# A nanobody against a DUF1993 protein

The target was a DUF1993 domain-containing protein from Myxococcia.

Target sequence: MSSNLYDATVPIFTKHLTGANKWLDKAAAFAEAKKFDVQVLMDARLAPDQYHFIKQIQGACDQAKYTVAKLTGKEPPSHPDNERTINEVRARLKTAVDYLGTFKREEFNGAEERACKHTWMPASLRGGDYLDHFCLPNFHFHMTTAYAILRHNGVDVGKNDYIVELPFPKT

Starting nanobody, numbered sequentially along the chain: QVQLQESGGGLVQAGGSLRLSCAASGNIYTIAFMGWYRQAPGKEREFVAGILYEELFYADSVKGRFTISRDNAKNTVYLQMNSLKPEDTAVYYCAAYSFQYDELYWGQGTQVTVSS

The predicted pose of the binder on its target:
């Protein structure tokens, strides 16, 4: 029934970013069990030309931040990419979730048709197209890549750690 | 991790032509957008022309006078500027955006001055 872009962004980004904290718990436990420093996983990458785990999380957090700010016509806060450790990654996730929590549903009224633009874009996109064609693909690219770095290295994460909730109708 | 080097600026008389070049180096295979922006004194930087994948874009003020092109073998984007006007006077910046790295890269800028 709802067509408000709040429903497609704030709760969805929040649940995925919160879920990544549980991936970090599994990564820490795996490193402990295997007798190596979890920092190796924080610095790991799937390929030489892709960002490492920490930067993938930073990218996902930034995408969630810019999405809700642009759709509501707000200037996003600055979140410097200076995390180096697993605990700093946890803090970055919390910062992003806390920011998402500052938004109210009514702030997204009219967001579907709002002109959204990043500096590099040659033209604005309407908010609905901005969300569907850029924001969601880019967010999940970063999240899935972060997940895959952990999975590829043997951390016990699977689809149940990614698809964490389904909004079945309440009866 | 992407460096951009502009060239081709200079002084030209109104009605004349210039060709700007922007050579990209580094992790260039991840670049989805390359284009040109300009900034005149006391004004905000404005979009001039760009290539996103294979689609070309032009600001209304330059349509029909400027042509953007790309040489993929040299990783270079060109801006052919014809029928130049004094109002085209600005510092022209090359820009490139990488989806892979979520990064917007800028060149150092090149001055274009169009005299009467």

All structures, and all verdicts on whether binding rose, fell or held, were computed rather than measured.

## CDR1 and CDR3 around target W120

The first mutant combined Y to H at position 29, F to W at position 99 and D to G at position 102. Y29 in CDR1 had no stable contact. In CDR3, F99 lay against target W120 and F134, and D102 hydrogen-bonded to target H142.

This binder was predicted to bind far more weakly than the starting design and was discarded. No reliable complex emerged. Glycine cannot supply the side-chain bond to H142, and tryptophan may have crowded its site, but neither effect was isolated.

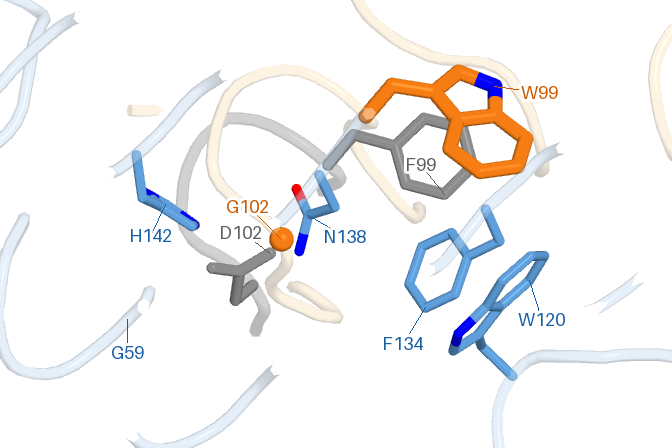
F99W and D102G near target W120, F134, N138 and H142, with old side chains gray, new ones orange and target residues blue. Each close-up shows one of several predicted models, with close polar atoms joined by dashes; the text follows the consensus of the predictions, so the two can differ.

The next mutation was F to M at position 33, where the ring had rested on target W120 and P122.

Predicted target binding was enhanced, and M33 was carried forward. Methionine only grazed W120, so the contacts did not explain the gain. A flexible chain may have fitted more easily than a rigid ring.

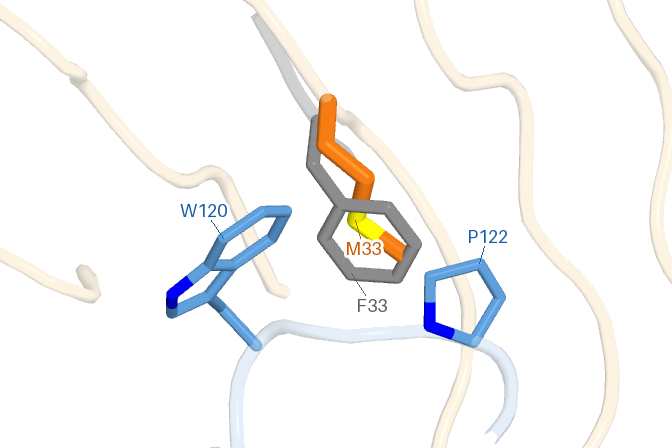
F33M beside target W120 and P122.

Y to F at position 97 was then paired with Q to E at position 100. Y97 packed against target W120, and Q100 hydrogen-bonded to the backbone of target D49.

Under these mutations, modelled binding was better, and both were kept. F97 retained the W120 contact without a hydroxyl. E100 packed against and hydrogen-bonded to target Q50, whose amide can donate to a carboxylate, while binder Y29 gained a bond to D49. Either mutation could have been responsible.

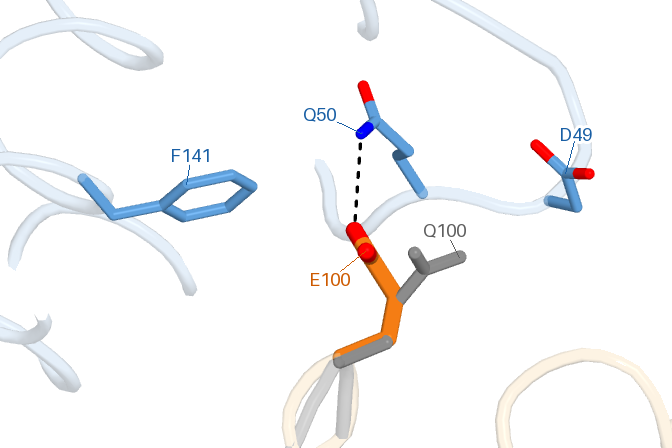
Q100E with target D49, Q50 and F141.

## Positions 97 and 104 and their companions

The next mutant carried Y to H at position 29, F to R at position 97 and L to F at position 104. Y29 touched and bonded to target D49, F97 lay on target W120, and L104 covered target T119 and W120.

Predicted affinity worsened greatly against the best design so far, and the mutant was dropped. Yet H29 still bonded to D49, and R97 and F104 kept their predecessors' partners. Contacts alone did not explain the loss, though added charge and bulk beside W120 may have been costly.

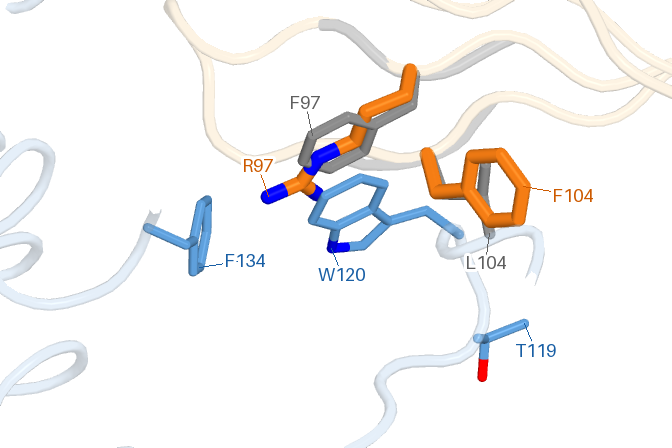
L104F and F97R near target T119, W120 and F134.

F to I at position 97 came with Y to V at position 101 and L to E at position 104. F97 and L104 both met target W120, with L104 also on target T119. Y101 packed against target D49 and Y51 and hydrogen-bonded to both.

This set was expected to weaken the complex severely and was rejected. The binder could not be placed reliably. Removing two rings and putting a charge on a hydrophobic patch plausibly undermined several supports at once.

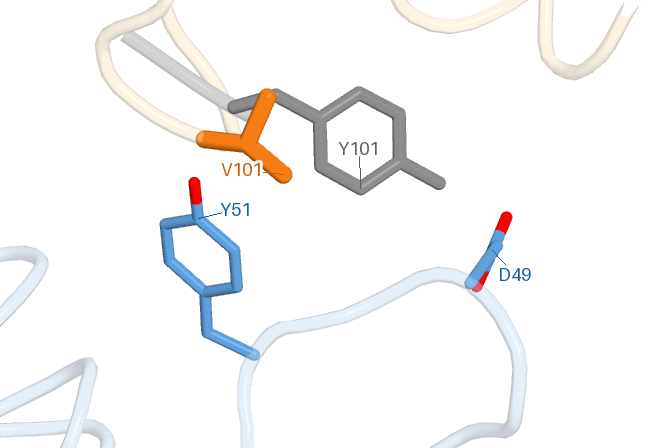
Y101V beside target D49 and Y51.

Another mutant combined F to L at position 57, F to L at position 97 and E to D at position 103. F57 in CDR2 rested on target P122, F97 rested on target W120, and E103 just reached target Y51.

It was computed to be far worse than the best design so far and was set aside. Again there was no dependable pose. Leucine is hydrophobic but lacks the flat face that suits proline and tryptophan rings, which may have mattered.

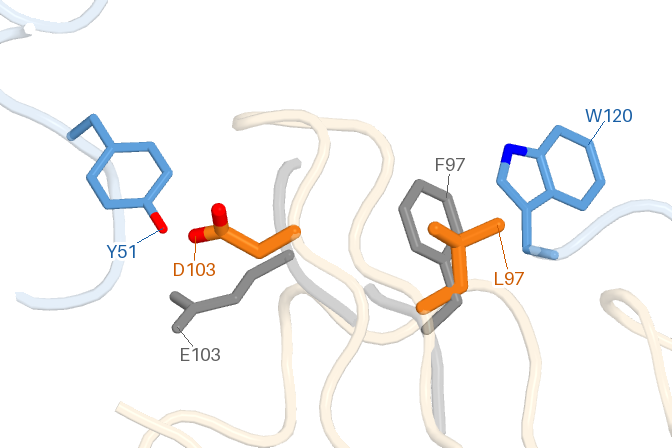
F97L and E103D near target Y51 and W120.

L to V at position 104 was tested alone. The leucine had spanned target T119 and W120.

This binder was predicted to bind more weakly than the best design so far, so L104 stayed. Valine kept W120 but lost T119, suggesting that the position needed leucine's reach as well as its hydrophobicity.

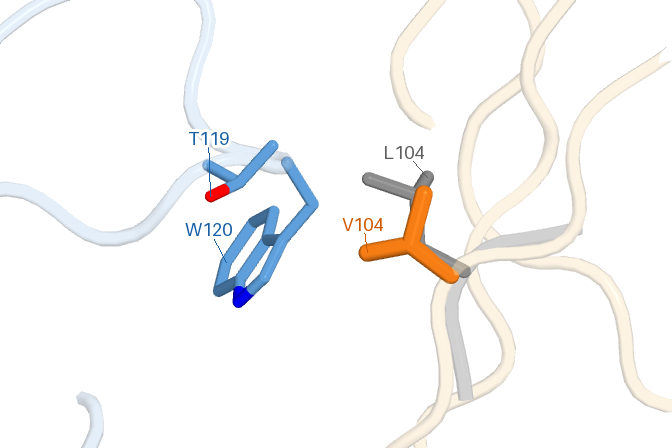
L104V against target T119 and W120.

## The loops facing target D49, P122 and H142

Y to F at position 29 was paired with L to M at position 52. Y29 had packed against and bonded to target D49, while L52 in CDR2 lay on target W120.

Modelled binding was enhanced, and both mutations were adopted. F29 only brushed D49, but binder N27 now bonded to it. M52 reached both W120 and target P122, and binder M33 settled against W120. Broader packing by the longer methionine was a plausible cause, although it was not tested alone.

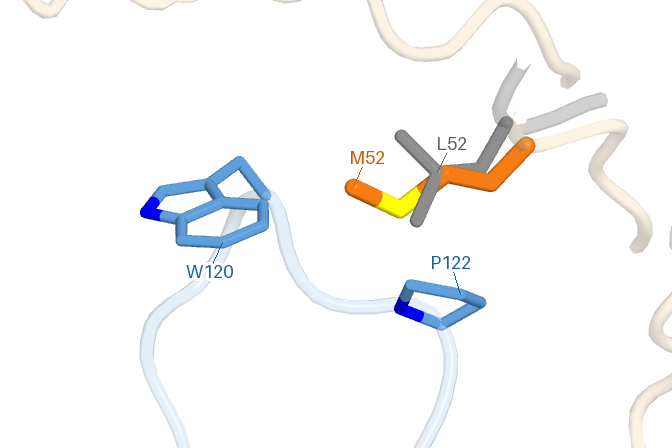
L52M beside target W120 and P122.

Next came A to V at position 32, F to L at position 99 and D to E at position 102. A32 had no steady partner, F99 packed against target W120 and F134, and D102 bonded to target H142.

Under these mutations, predicted binding was better, and all three were carried forward. V32 made no lasting contact, L99 only skimmed F134, and binder N27 lost its bond to target D49. E102, however, bonded to target N138 as well as H142. Its extra methylene may have allowed that bridge, but the credit could not be divided.

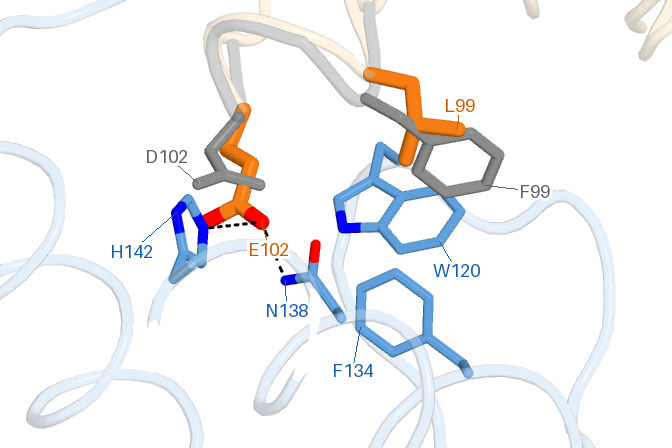
D102E and F99L with target W120, F134, N138 and H142.

The following mutant had L to G at position 99, E to L at position 100 and L to G at position 104. L99 lightly touched target F134, E100 bonded to target Q50, and L104 covered target T119 and W120.

Computed affinity worsened sharply, and nothing was retained. No trustworthy complex was found. The glycines probably removed packing and loosened CDR3, and a leucine side chain could not bond to Q50.

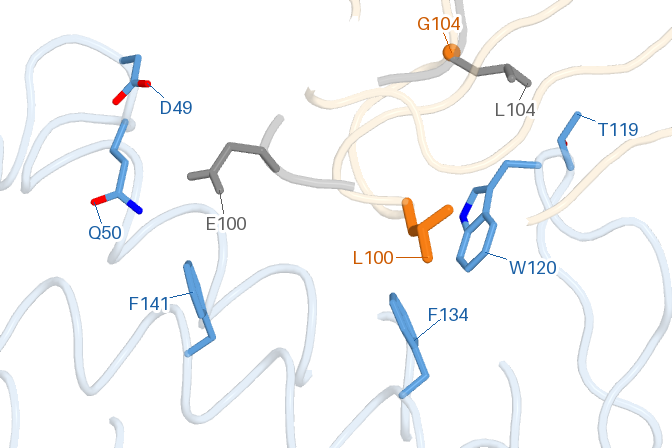
E100L and L104G laid onto the earlier design's pose, near target D49, Q50, T119, W120, F134 and F141.

T to S at position 30 altered a CDR1 residue with no stable target contact.

It was expected to leave the complex about as strong as before and was not adopted. S30 also found no partner, though binder F29 now packed against target D49. The missing methyl group apparently mattered little.

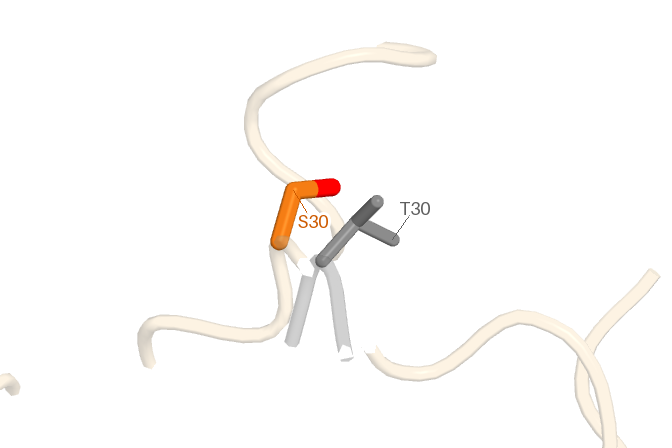
T30S, with no target residue close enough to draw.

## CDR2 and CDR3 across the site

F to S at position 97 was combined with Y to V at position 101. F97 lay on target W120, and Y101 held target D49 and Y51 through packing and hydrogen bonds.

The mutant was modelled as far worse than the best design so far and was discarded. S97 still touched W120, but the pose shifted. V101 now met target D62, Q63, Y66, H118 and F134, while binder M33, M52 and E102 lost their contacts with target W120, P122 and N138, respectively. The two rings had probably helped to hold the orientation, and new contacts did not compensate.

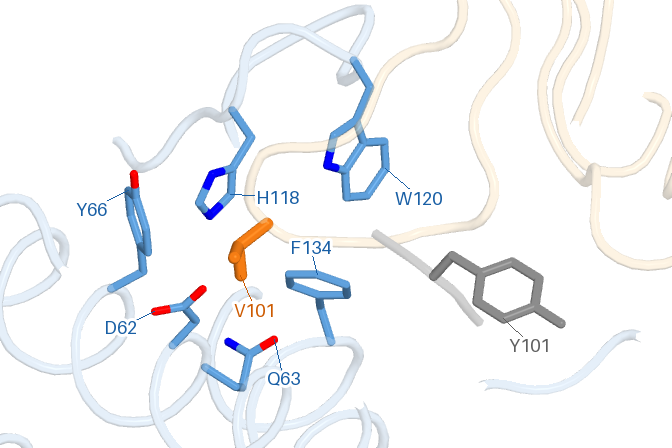
Y101V with the old binder laid onto the new pose, near target D62, Q63, Y66, H118, W120 and F134.

F to L at positions 57 and 97 was then joined by L to I at position 104. F57 covered target P122 and A123, F97 lay on target W120, and L104 spanned target T119 and W120.

This binder was predicted to bind far more weakly than the best design so far and was rejected. L57 scarcely reached P122, and L97 and I104 touched only W120. Binder L99 gained W120, but M33 and M52 lost it, and framework Y37 lost its bond to the T119 backbone. Like valine, β-branched isoleucine missed T119, suggesting that shape mattered here.

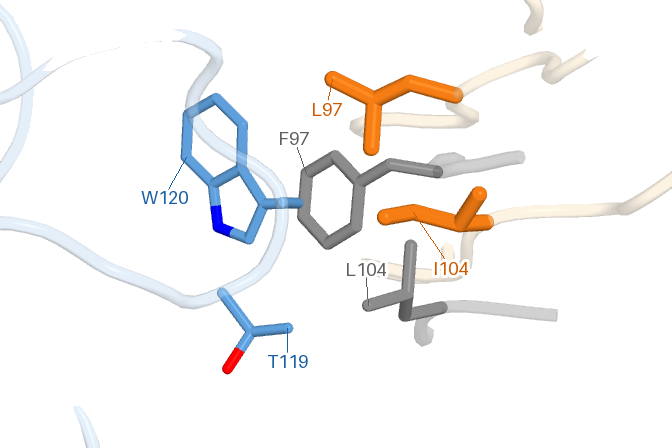
L104I and F97L near target T119 and W120.

E to G at position 54 removed a CDR2 side chain that had no steady partner.

Predicted binding was essentially preserved, and E54 remained. Glycine made no stable contact either, consistent with a position outside the interface.

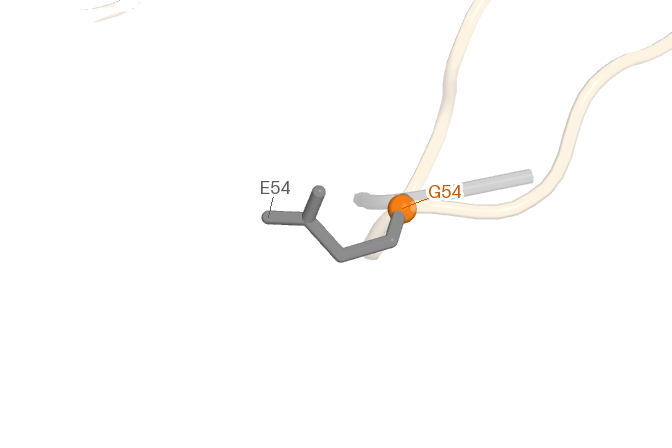
E54G, with no target residue near enough to show.

Another mutant combined F to Y at position 29, E to I at position 100 and E to Q at position 102. F29 grazed target D49, E100 bonded to target Q50, and E102 bridged target N138 and H142.

Under these mutations, computed binding was far worse, and none was kept. Y29 had no stable contact, and I100 only brushed D49 and target Y51. Q102 kept both partners, and binder L99 packed against target F134. The lost Q50 bond or the removal of negative charge may have been responsible.

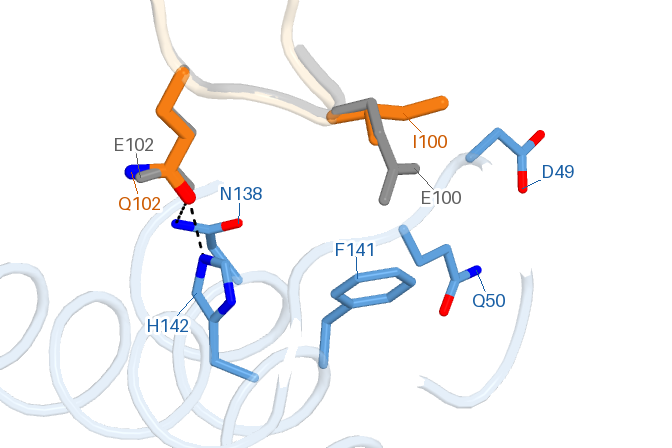
E102Q and E100I with target D49, Q50, N138, F141 and H142.

## What the target wants

The best design overall carried Y29F, A32V, F33M, L52M, Y97F, F99L, Q100E and D102E, and was predicted to bind far better than the start.

Final sequence: QVQLQESGGGLVQAGGSLRLSCAASGNIFTIVMMGWYRQAPGKEREFVAGIMYEELFYADSVKGRFTISRDNAKNTVYLQMNSLKPEDTAVYYCAAFSLEYEELYWGQGTQVTVSS

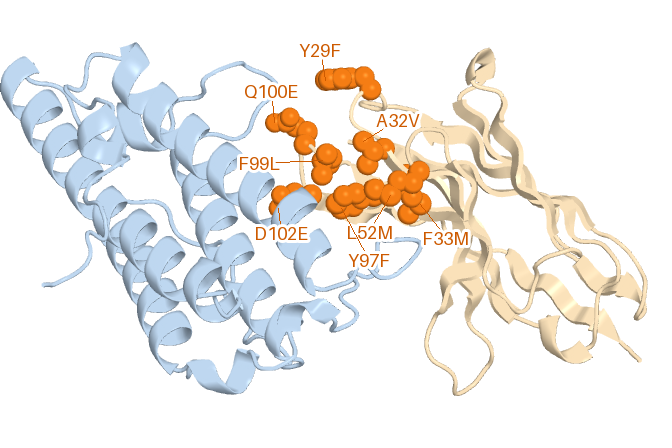
The final complex, with the target pale blue, the binder pale orange and side chains that differ from the start as orange spheres.

The predictions favored a hydrophobic cradle around target W120 and P122: flexible methionines at binder positions 33 and 52, aromatic rings at 57 and 97, and leucine at 104 to reach target T119. Framework F47 lay on P122 and Y37 bonded to the T119 backbone, though neither was varied. On the polar side, they favored Y101 against target D49 and Y51, with glutamate at 100 for target Q50 and at 102 for target N138 and H142. Positions 30 and 54 tolerated the smaller residues tried.

They argued against shortening L104 and, less directly, against losing the rings at 57, 97 and 101, making position 100 hydrophobic, or adding glycines to CDR3. Among the interface preferences, only M33 and L104 rested on single mutations, and the rest were inferred from combinations.